Biochemist: The target is an acyl carrier protein from Microbacteriaceae. What site are we looking at?

Structural biologist: A mostly helical surface with adjoining loops, mixing hydrophobic and charged residues. All structures and binding changes here are computed predictions rather than measurements.

Biochemist: The target sequence is: MTDVLLALKRIISTYSDLPSERVGEASTLAELDVDSIFAVELILEIEQLFGVRLSLDEIVADETLGMLADRIINHS

The binder, which receives every mutation, is a nanobody, numbered sequentially along its chain and starting as: QVQLQESGGGLVQPGGSLRLSCAASGDVSRIKSVGWYRQSPGKQRELVATIFRDGLPLHVYSVKGRFTISRENAKNAWYLQMNSLKPEDTGVYYCHARLSRYTESWGQGTQVTVSS

Here is the predicted structure of the unmutated complex.
């Protein structure tokens, strides 16, 4: 498991009130109840943690955590 | 619910070190993560580091390698070890605990000043 995917799972688990076991690579942001306000907060935290720049329009409800992690890795 | 009290701030010269402490009381078994935030003069409060219930630490890019967040398992206490301090690290440091999406707690803040 990549460090990025692990960080995403922990951040989302903290906000969603779901156990981390139910937050998986194939989970979509919609399934994890990530609304637009949370998505903005998530983007900002990710940018600070990983030193990357994410476009808000690249963060969509049907995106899986695995897809998001891959984009973060590819921005390095 | 959860009360947080920071300590350990102070005045230090560039290159110096400080260790901040955060003591939690109340409903501490519900804490999912503890983080340190800082607010520099004229800027918004920003994340510095967070540590999750399972002990996984995350540090923001600007402090990685210099700061270390940790937890004392035998106490309800968290620490931020700050090494190689720079004037840019000056600010009020706040302890933050998240219990759920809607429930969080903040400490009162402790001043860190890095100046010659």
């Amino acid at each position: 498991m990549t460090d990025v995917l692990l960080a995403l799972k922990r951040i989302i688990s903290t906000y969603s009130d779901l156990p981390s076991e139910r937050v998986g690579e194939a989970s979509t942001l919609a399934e994890l109840d990530v609304d637009s306000i949370f998505a903005v907060e998530l983007i900002l935290e990710i940018e600070q943690l990983f030193g990357v720049r994410l476009s808000l329009d690249e963060i969509v409800a049907d995106e899986t955590l695995g897809m998001l992690a891959d984009r973060i890795i590819n921005h390095s | 619910q959860v009360q947080l009290q920071e300590s350990g701030g102070g005045l230090v010269q560039p290159g110096g070190s400080l260790r901040l402490s955060c003591a939690a009381s109340g409903d501490v078994s519900r804490i999912k993560s503890v983080g340190w935030y800082r607010q520099s003069p004229g800027k918004q409060r920003e994340l510095v580091a967070t540590i999750f219930r399972d002990g996984l630490p995350l540090h923001v890019y600007s402090v990685k390698g210099r700061f270390t967040i940790s937890r004392e398992n035998a106490k309800n206490a968290w620490y931020l070890q700050m090494n190689s301090l720079k004037p840019e690290d000056t600010g009020v440091y706040y302890c933050h605990a998240r219990l759920s999406r809607y429930t969080e707690s903040w400490g009162q803040g402790t001043q860190v000043t890095v100046s010659s």

Does it attach better after D54N+S100T?

Structural biologist: No, it is predicted to attach far less well. Binder Asp54 forms a salt bridge with target Arg10, while Ser100 only grazes the target. The mutant has no reliable pose. Losing the charge is a plausible cause, though the two mutations aren't separated.

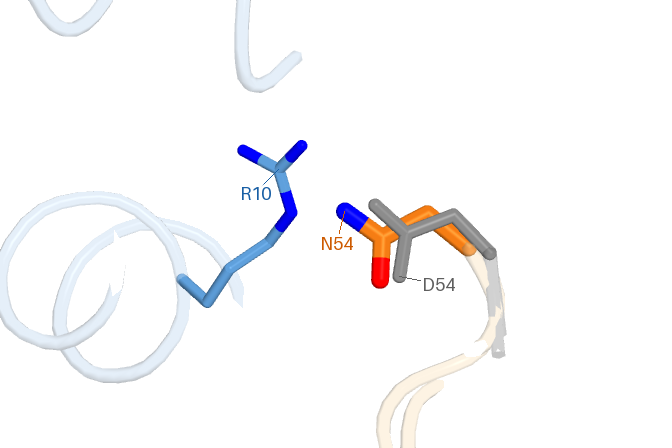
D54N beside target Arg10, overlaid on the earlier pose, with the old side chain gray, the new orange and target residues blue. Each close-up shows one of several predicted models, with close polar atoms joined by dashes; the text follows the consensus of the predictions, so the two can differ.

Biochemist: Is L56F+H59Y+S100N a stronger binder than the start?

Structural biologist: Yes, it is predicted to be stronger, and becomes the current lead. Binder Phe56 lies against target Arg10, where leucine touched both Leu6 and Arg10. Binder positions 59 and 100 remain peripheral, and Lys32 loses its salt bridge to target Asp17. An aromatic ring may suit arginine's flat, charged group, but no single mutation can take the credit.

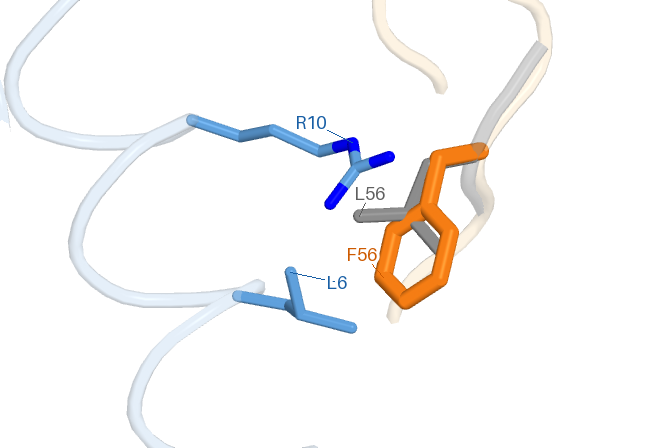
L56F with target Leu6 and Arg10.

Biochemist: Does D54P+L58I+Y59V outperform the current lead?

Structural biologist: No, it is expected to underperform badly, and cannot be placed with confidence. Proline removes the charge facing target Arg10, and isoleucine reshapes a side chain nestled against target Ala7, Ile11 and Leu49. Either could hurt.

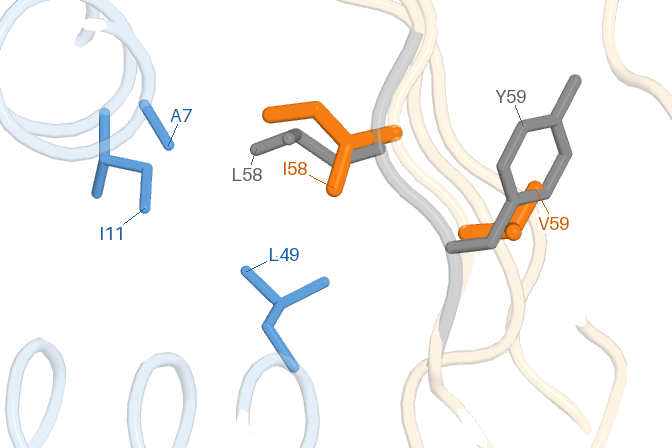
L58I+Y59V overlaid on the earlier pose, with target Ala7, Ile11 and Leu49.

Biochemist: Does N100L improve attachment?

Structural biologist: No, modelled attachment is weaker, and the pose uncertain. Binder Asn100 only brushes target Thr14, so its contacts don't explain the loss.

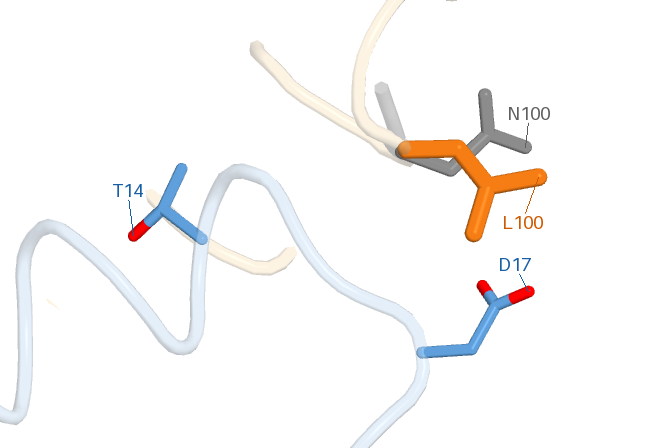
N100L with target Thr14 and Asp17.

Biochemist: Is D54E a stronger binder?

Structural biologist: No, it is predicted to be far weaker, with no dependable pose. Glutamate keeps the negative charge but adds a carbon, which suggests that the salt bridge to target Arg10, or the binder loop presenting it, needs aspartate's shorter reach.

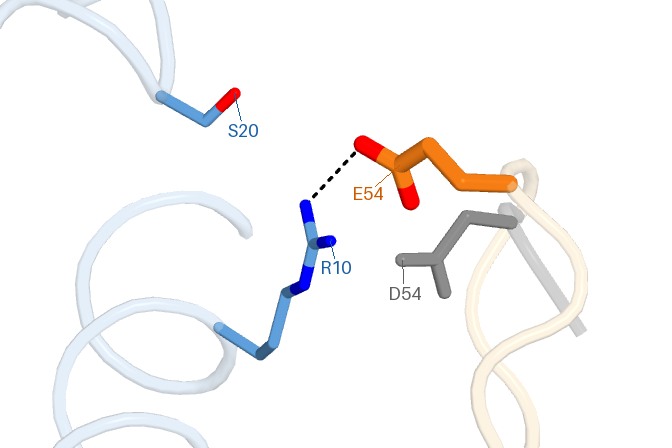
D54E with target Arg10 and Ser20.

Biochemist: Does Y59K+N100D+R101Y outperform the current lead?

Structural biologist: No, its computed binding is far worse. Binder Arg101 rests on target Tyr15, forms salt bridges with target Asp33 and Asp35, and hydrogen-bonds to the Asp33 backbone. Tyrosine may fit that loop poorly, but three mutations and an unresolved pose leave the cause open.

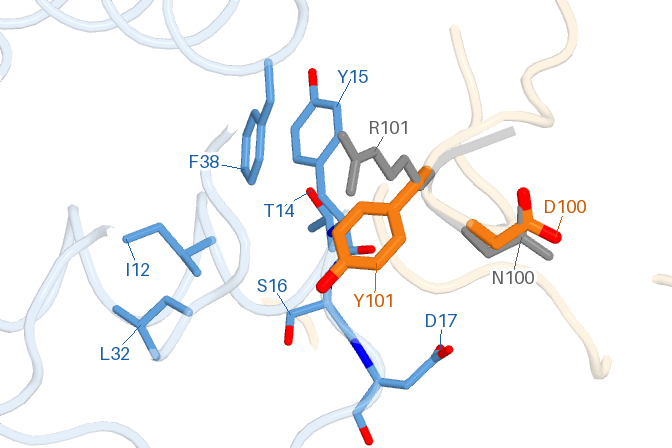
R101Y+N100D overlaid on the earlier pose, with target residues including Tyr15, Asp17 and Phe38.

Biochemist: After K32V+F56E+R101V, does the binder attach better?

Structural biologist: No, predicted attachment falls sharply, and no clear arrangement emerges. Three binder contact points change together: Lys32, which touches target Thr14 and hydrogen-bonds to the target's Ser16 backbone, Phe56 against target Arg10, and Arg101. Valine side chains cannot replace those hydrogen bonds, which may contribute.

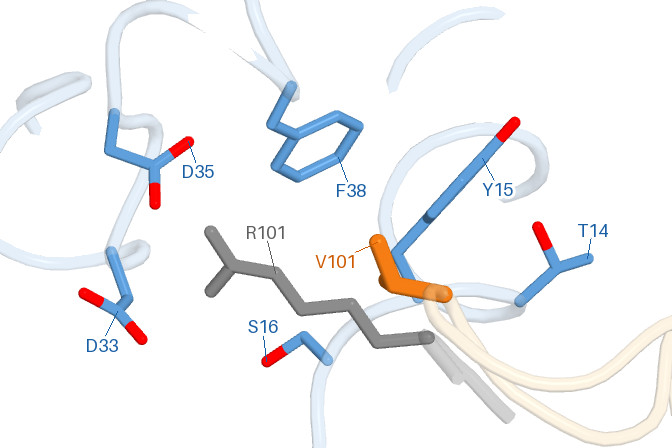
R101V overlaid on the earlier pose, with target residues including Tyr15, Asp33 and Asp35.

Biochemist: Is the L58M design a stronger binder?

Structural biologist: Yes, it is modelled as stronger and becomes the current lead. Binder Met58 keeps leucine's contacts with target Ala7, Ile11 and Leu49 and also reaches Phe50. Its longer, flexible chain probably fits this hydrophobic patch better. Elsewhere, binder Tyr102 gains contact with target Phe38.

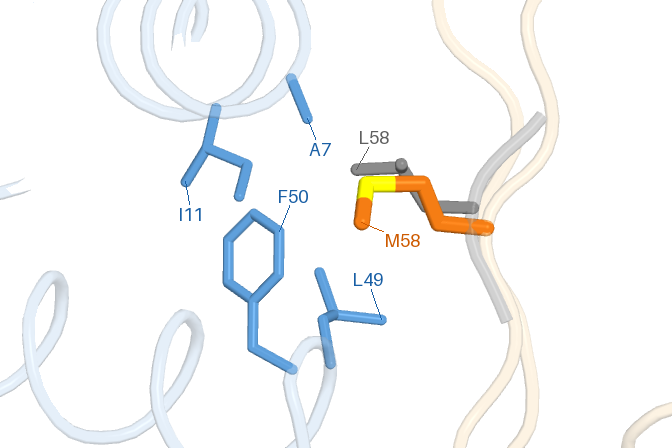
L58M with target Ala7, Ile11, Leu49 and Phe50.

Biochemist: Does S33A+Y102F outperform that?

Structural biologist: No, they are predicted to perform alike, so the current lead stays. Binder Ala33 sits more snugly on target Thr14 than serine did, and binder Arg101 gains a backbone hydrogen bond with target Tyr15. Position 102 loses target Phe38, however, so gains and losses may cancel.

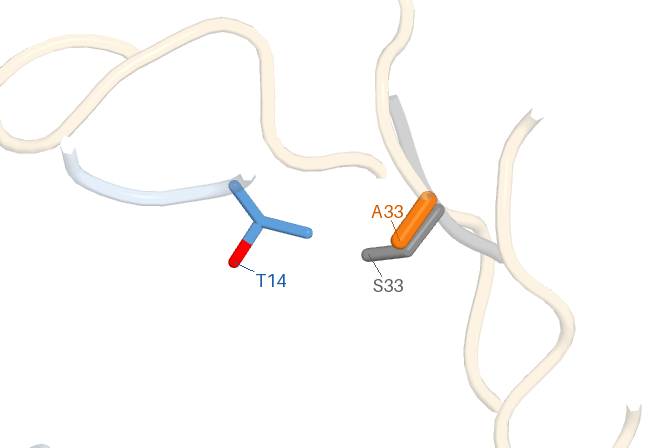
S33A with target Thr14.

Biochemist: Is attachment better with T50Y+N100Y+R101W?

Structural biologist: No, it is expected to be much worse, with no trustworthy pose. Binder Thr50 already touches target Leu49, and Arg101 lies against the target's Tyr15 and Phe38. Three bulky aromatics may crowd the interface, though none can be blamed individually.

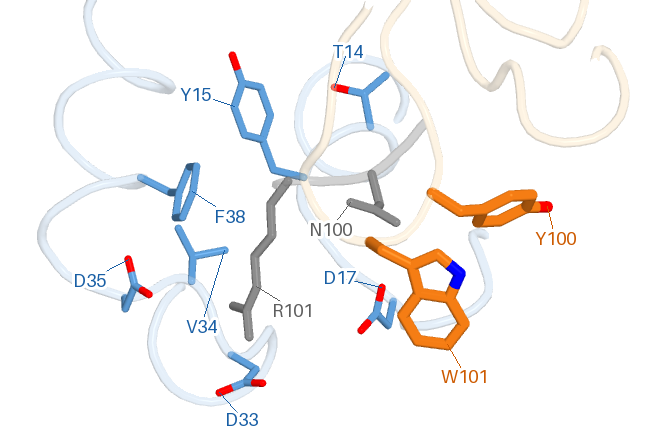
R101W+N100Y overlaid on the earlier pose, with target residues including Tyr15, Asp33 and Phe38.

Biochemist: Does F56L+N100S make a stronger binder?

Structural biologist: No, a far weaker one in the prediction. Both mutations restore starting residues. Binder Leu56 regains target Leu6, and Ser100 still only skims the surface. But binder Phe52 loses target Ile11 and Thr14, and binder Lys32 loses a hydrogen bond to the target's Ser13 backbone. Phe56, Asn100 or both may help seat the rest of the binder.

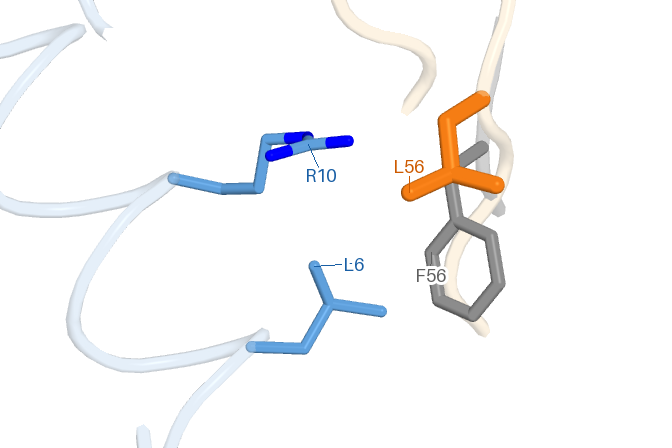
F56L with target Leu6 and Arg10.

Biochemist: Does T50S outperform the current lead?

Structural biologist: No, it is predicted to underperform by a wide margin, and its placement becomes uncertain. Serine lacks only threonine's methyl group, so that group probably matters, either against target Leu49 or in supporting the binder's local shape.

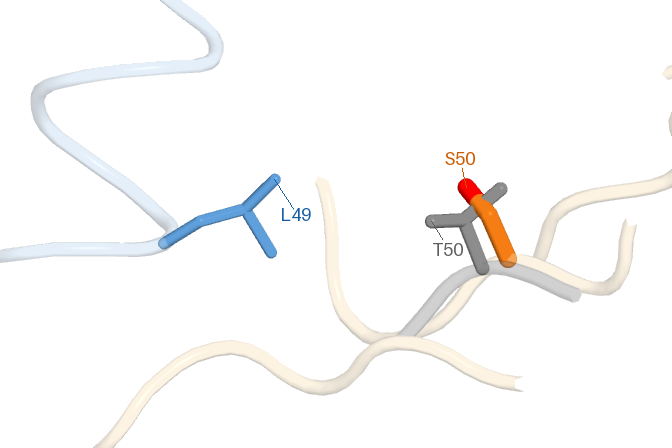
T50S with target Leu49.

Biochemist: Does the binder attach better after F52Y+F56L?

Structural biologist: No, it is modelled to attach less well. Binder Tyr52 keeps target Arg10 and Ile11 and adds a hydrogen bond to target Glu45, but loses Thr14. Binder Leu56 again reaches target Leu6, while binder Tyr102 loses target Phe38. The new bond apparently doesn't make up for the altered packing, though F56L could be responsible.

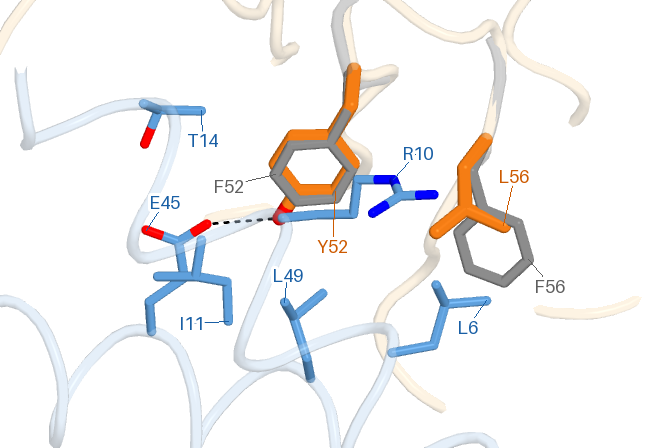
F52Y+F56L with target residues including Arg10, Ile11, Thr14 and Glu45.

Biochemist: Is L99M+R101E a stronger binder?

Structural biologist: Yes, it is predicted to be stronger and becomes the current lead. Binder Glu101 gives up arginine's bonds to target Asp33 but keeps Tyr15 and Phe38, adds Val34, and hydrogen-bonds to the Asp35 backbone. Its own backbone also pairs with that of target Tyr15. Binder Met99 grazes target Thr14, where leucine had no steady contact, and binder Ser33 and Asn100 settle against target Thr14 and Asp17, respectively. Fit may matter more than charge at this acidic loop, although Met99 could contribute.

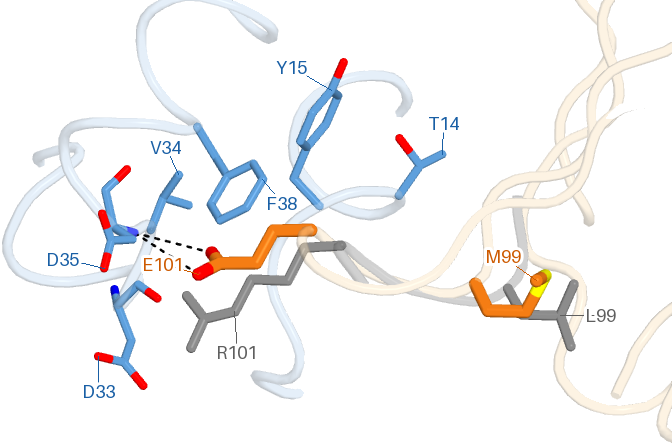
L99M+R101E with target residues including Thr14, Tyr15, Val34 and Asp35.

Biochemist: In this background, does D54E outperform the current lead?

Structural biologist: No, computed binding again drops steeply, leaving no convincing pose. Binder Asp54 both touches and pairs with target Arg10, and the repeat strengthens the inference that side-chain length matters there.

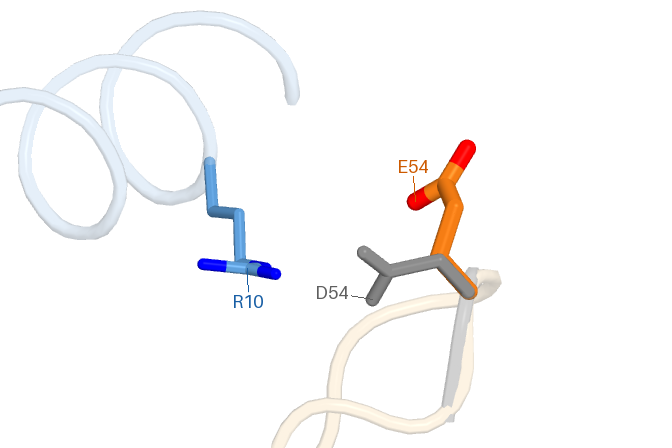
D54E overlaid on the earlier pose, with target Arg10.

Biochemist: Does E101Q help the binder attach?

Structural biologist: Yes, it is predicted to attach better, making this the current lead. Binder Gln101 keeps glutamate's contacts and adds a hydrogen bond to the target's Asp33 backbone. Binder Tyr102 gains one to target Asp35, although the recent packing by Ser33 and Asn100 is lost. The amide can donate hydrogen bonds and brings no negative charge to the acidic loop, which likely explains the gain.

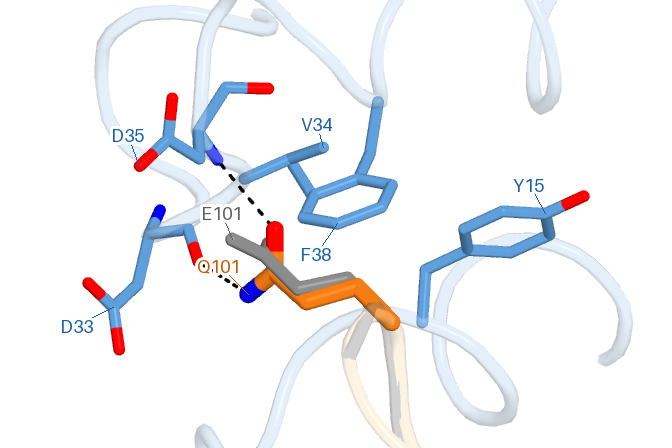
E101Q with target Tyr15, Asp33, Val34, Asp35 and Phe38.

Biochemist: Is R98T a stronger binder?

Structural biologist: No, it is expected to be far weaker, and has no well-defined pose. Binder Arg98 lies across target Thr14 and Tyr15 and forms a salt bridge with target Glu41. Short, neutral threonine probably cannot fill both roles.

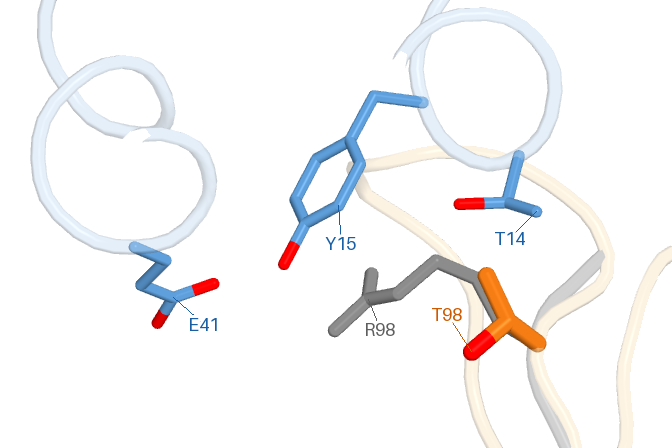
R98T overlaid on the earlier pose, with target Thr14, Tyr15 and Glu41.

Biochemist: Does Y59I outperform the current lead?

Structural biologist: No, their predicted binding is alike, so Tyr59 stays. Either residue makes only glancing contact with target Leu49, consistent with a tolerant position.

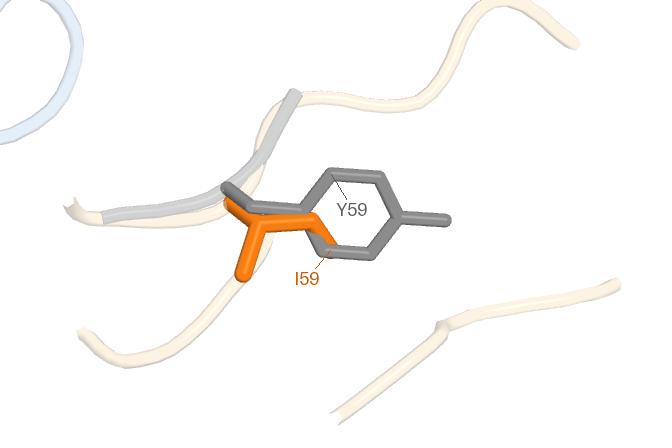
Y59I, with no target residue close enough to draw.

Biochemist: Which design is best overall?

Structural biologist: The one carrying L56F+L58M+H59Y+L99M+S100N+R101Q. Its predicted binding is far better than the start's, and its interface is confidently modelled. Its sequence is: QVQLQESGGGLVQPGGSLRLSCAASGDVSRIKSVGWYRQSPGKQRELVATIFRDGFPMYVYSVKGRFTISRENAKNAWYLQMNSLKPEDTGVYYCHARMNQYTESWGQGTQVTVSS

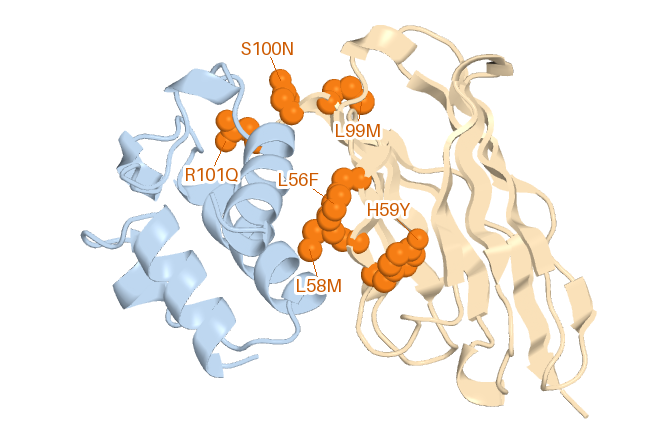
The final complex, with the target pale blue, the binder pale orange and side chains that differ from the start as orange spheres.

Biochemist: What does this target want from a binder?

Structural biologist: Around target Arg10, the predictions favor a short acid, binder Asp54, flanked by the aromatic rings of Phe52 and Phe56. At the hydrophobic patch around target Leu49, they favor flexible Met58 and methyl-bearing Thr50 on the binder, with framework Leu47 and Val60 alongside.

Long, basic binder side chains span target Thr14, with Lys32 reaching the target's Asp17 and Arg98 its Glu41. At the target loop from Asp33 to Asp35, the preference is for neutral binder Gln101, which combines packing with hydrogen bonds to the backbone. Binder Asn100 and Tyr102 add hydrogen bonds on either side.

The predictions argue against lengthening binder Asp54, trimming Thr50, replacing Arg98 with threonine or putting leucine at 100. Aromatics or valine at 101, and a return to leucine at 56, also fare poorly, though these appear only in combination with other mutations.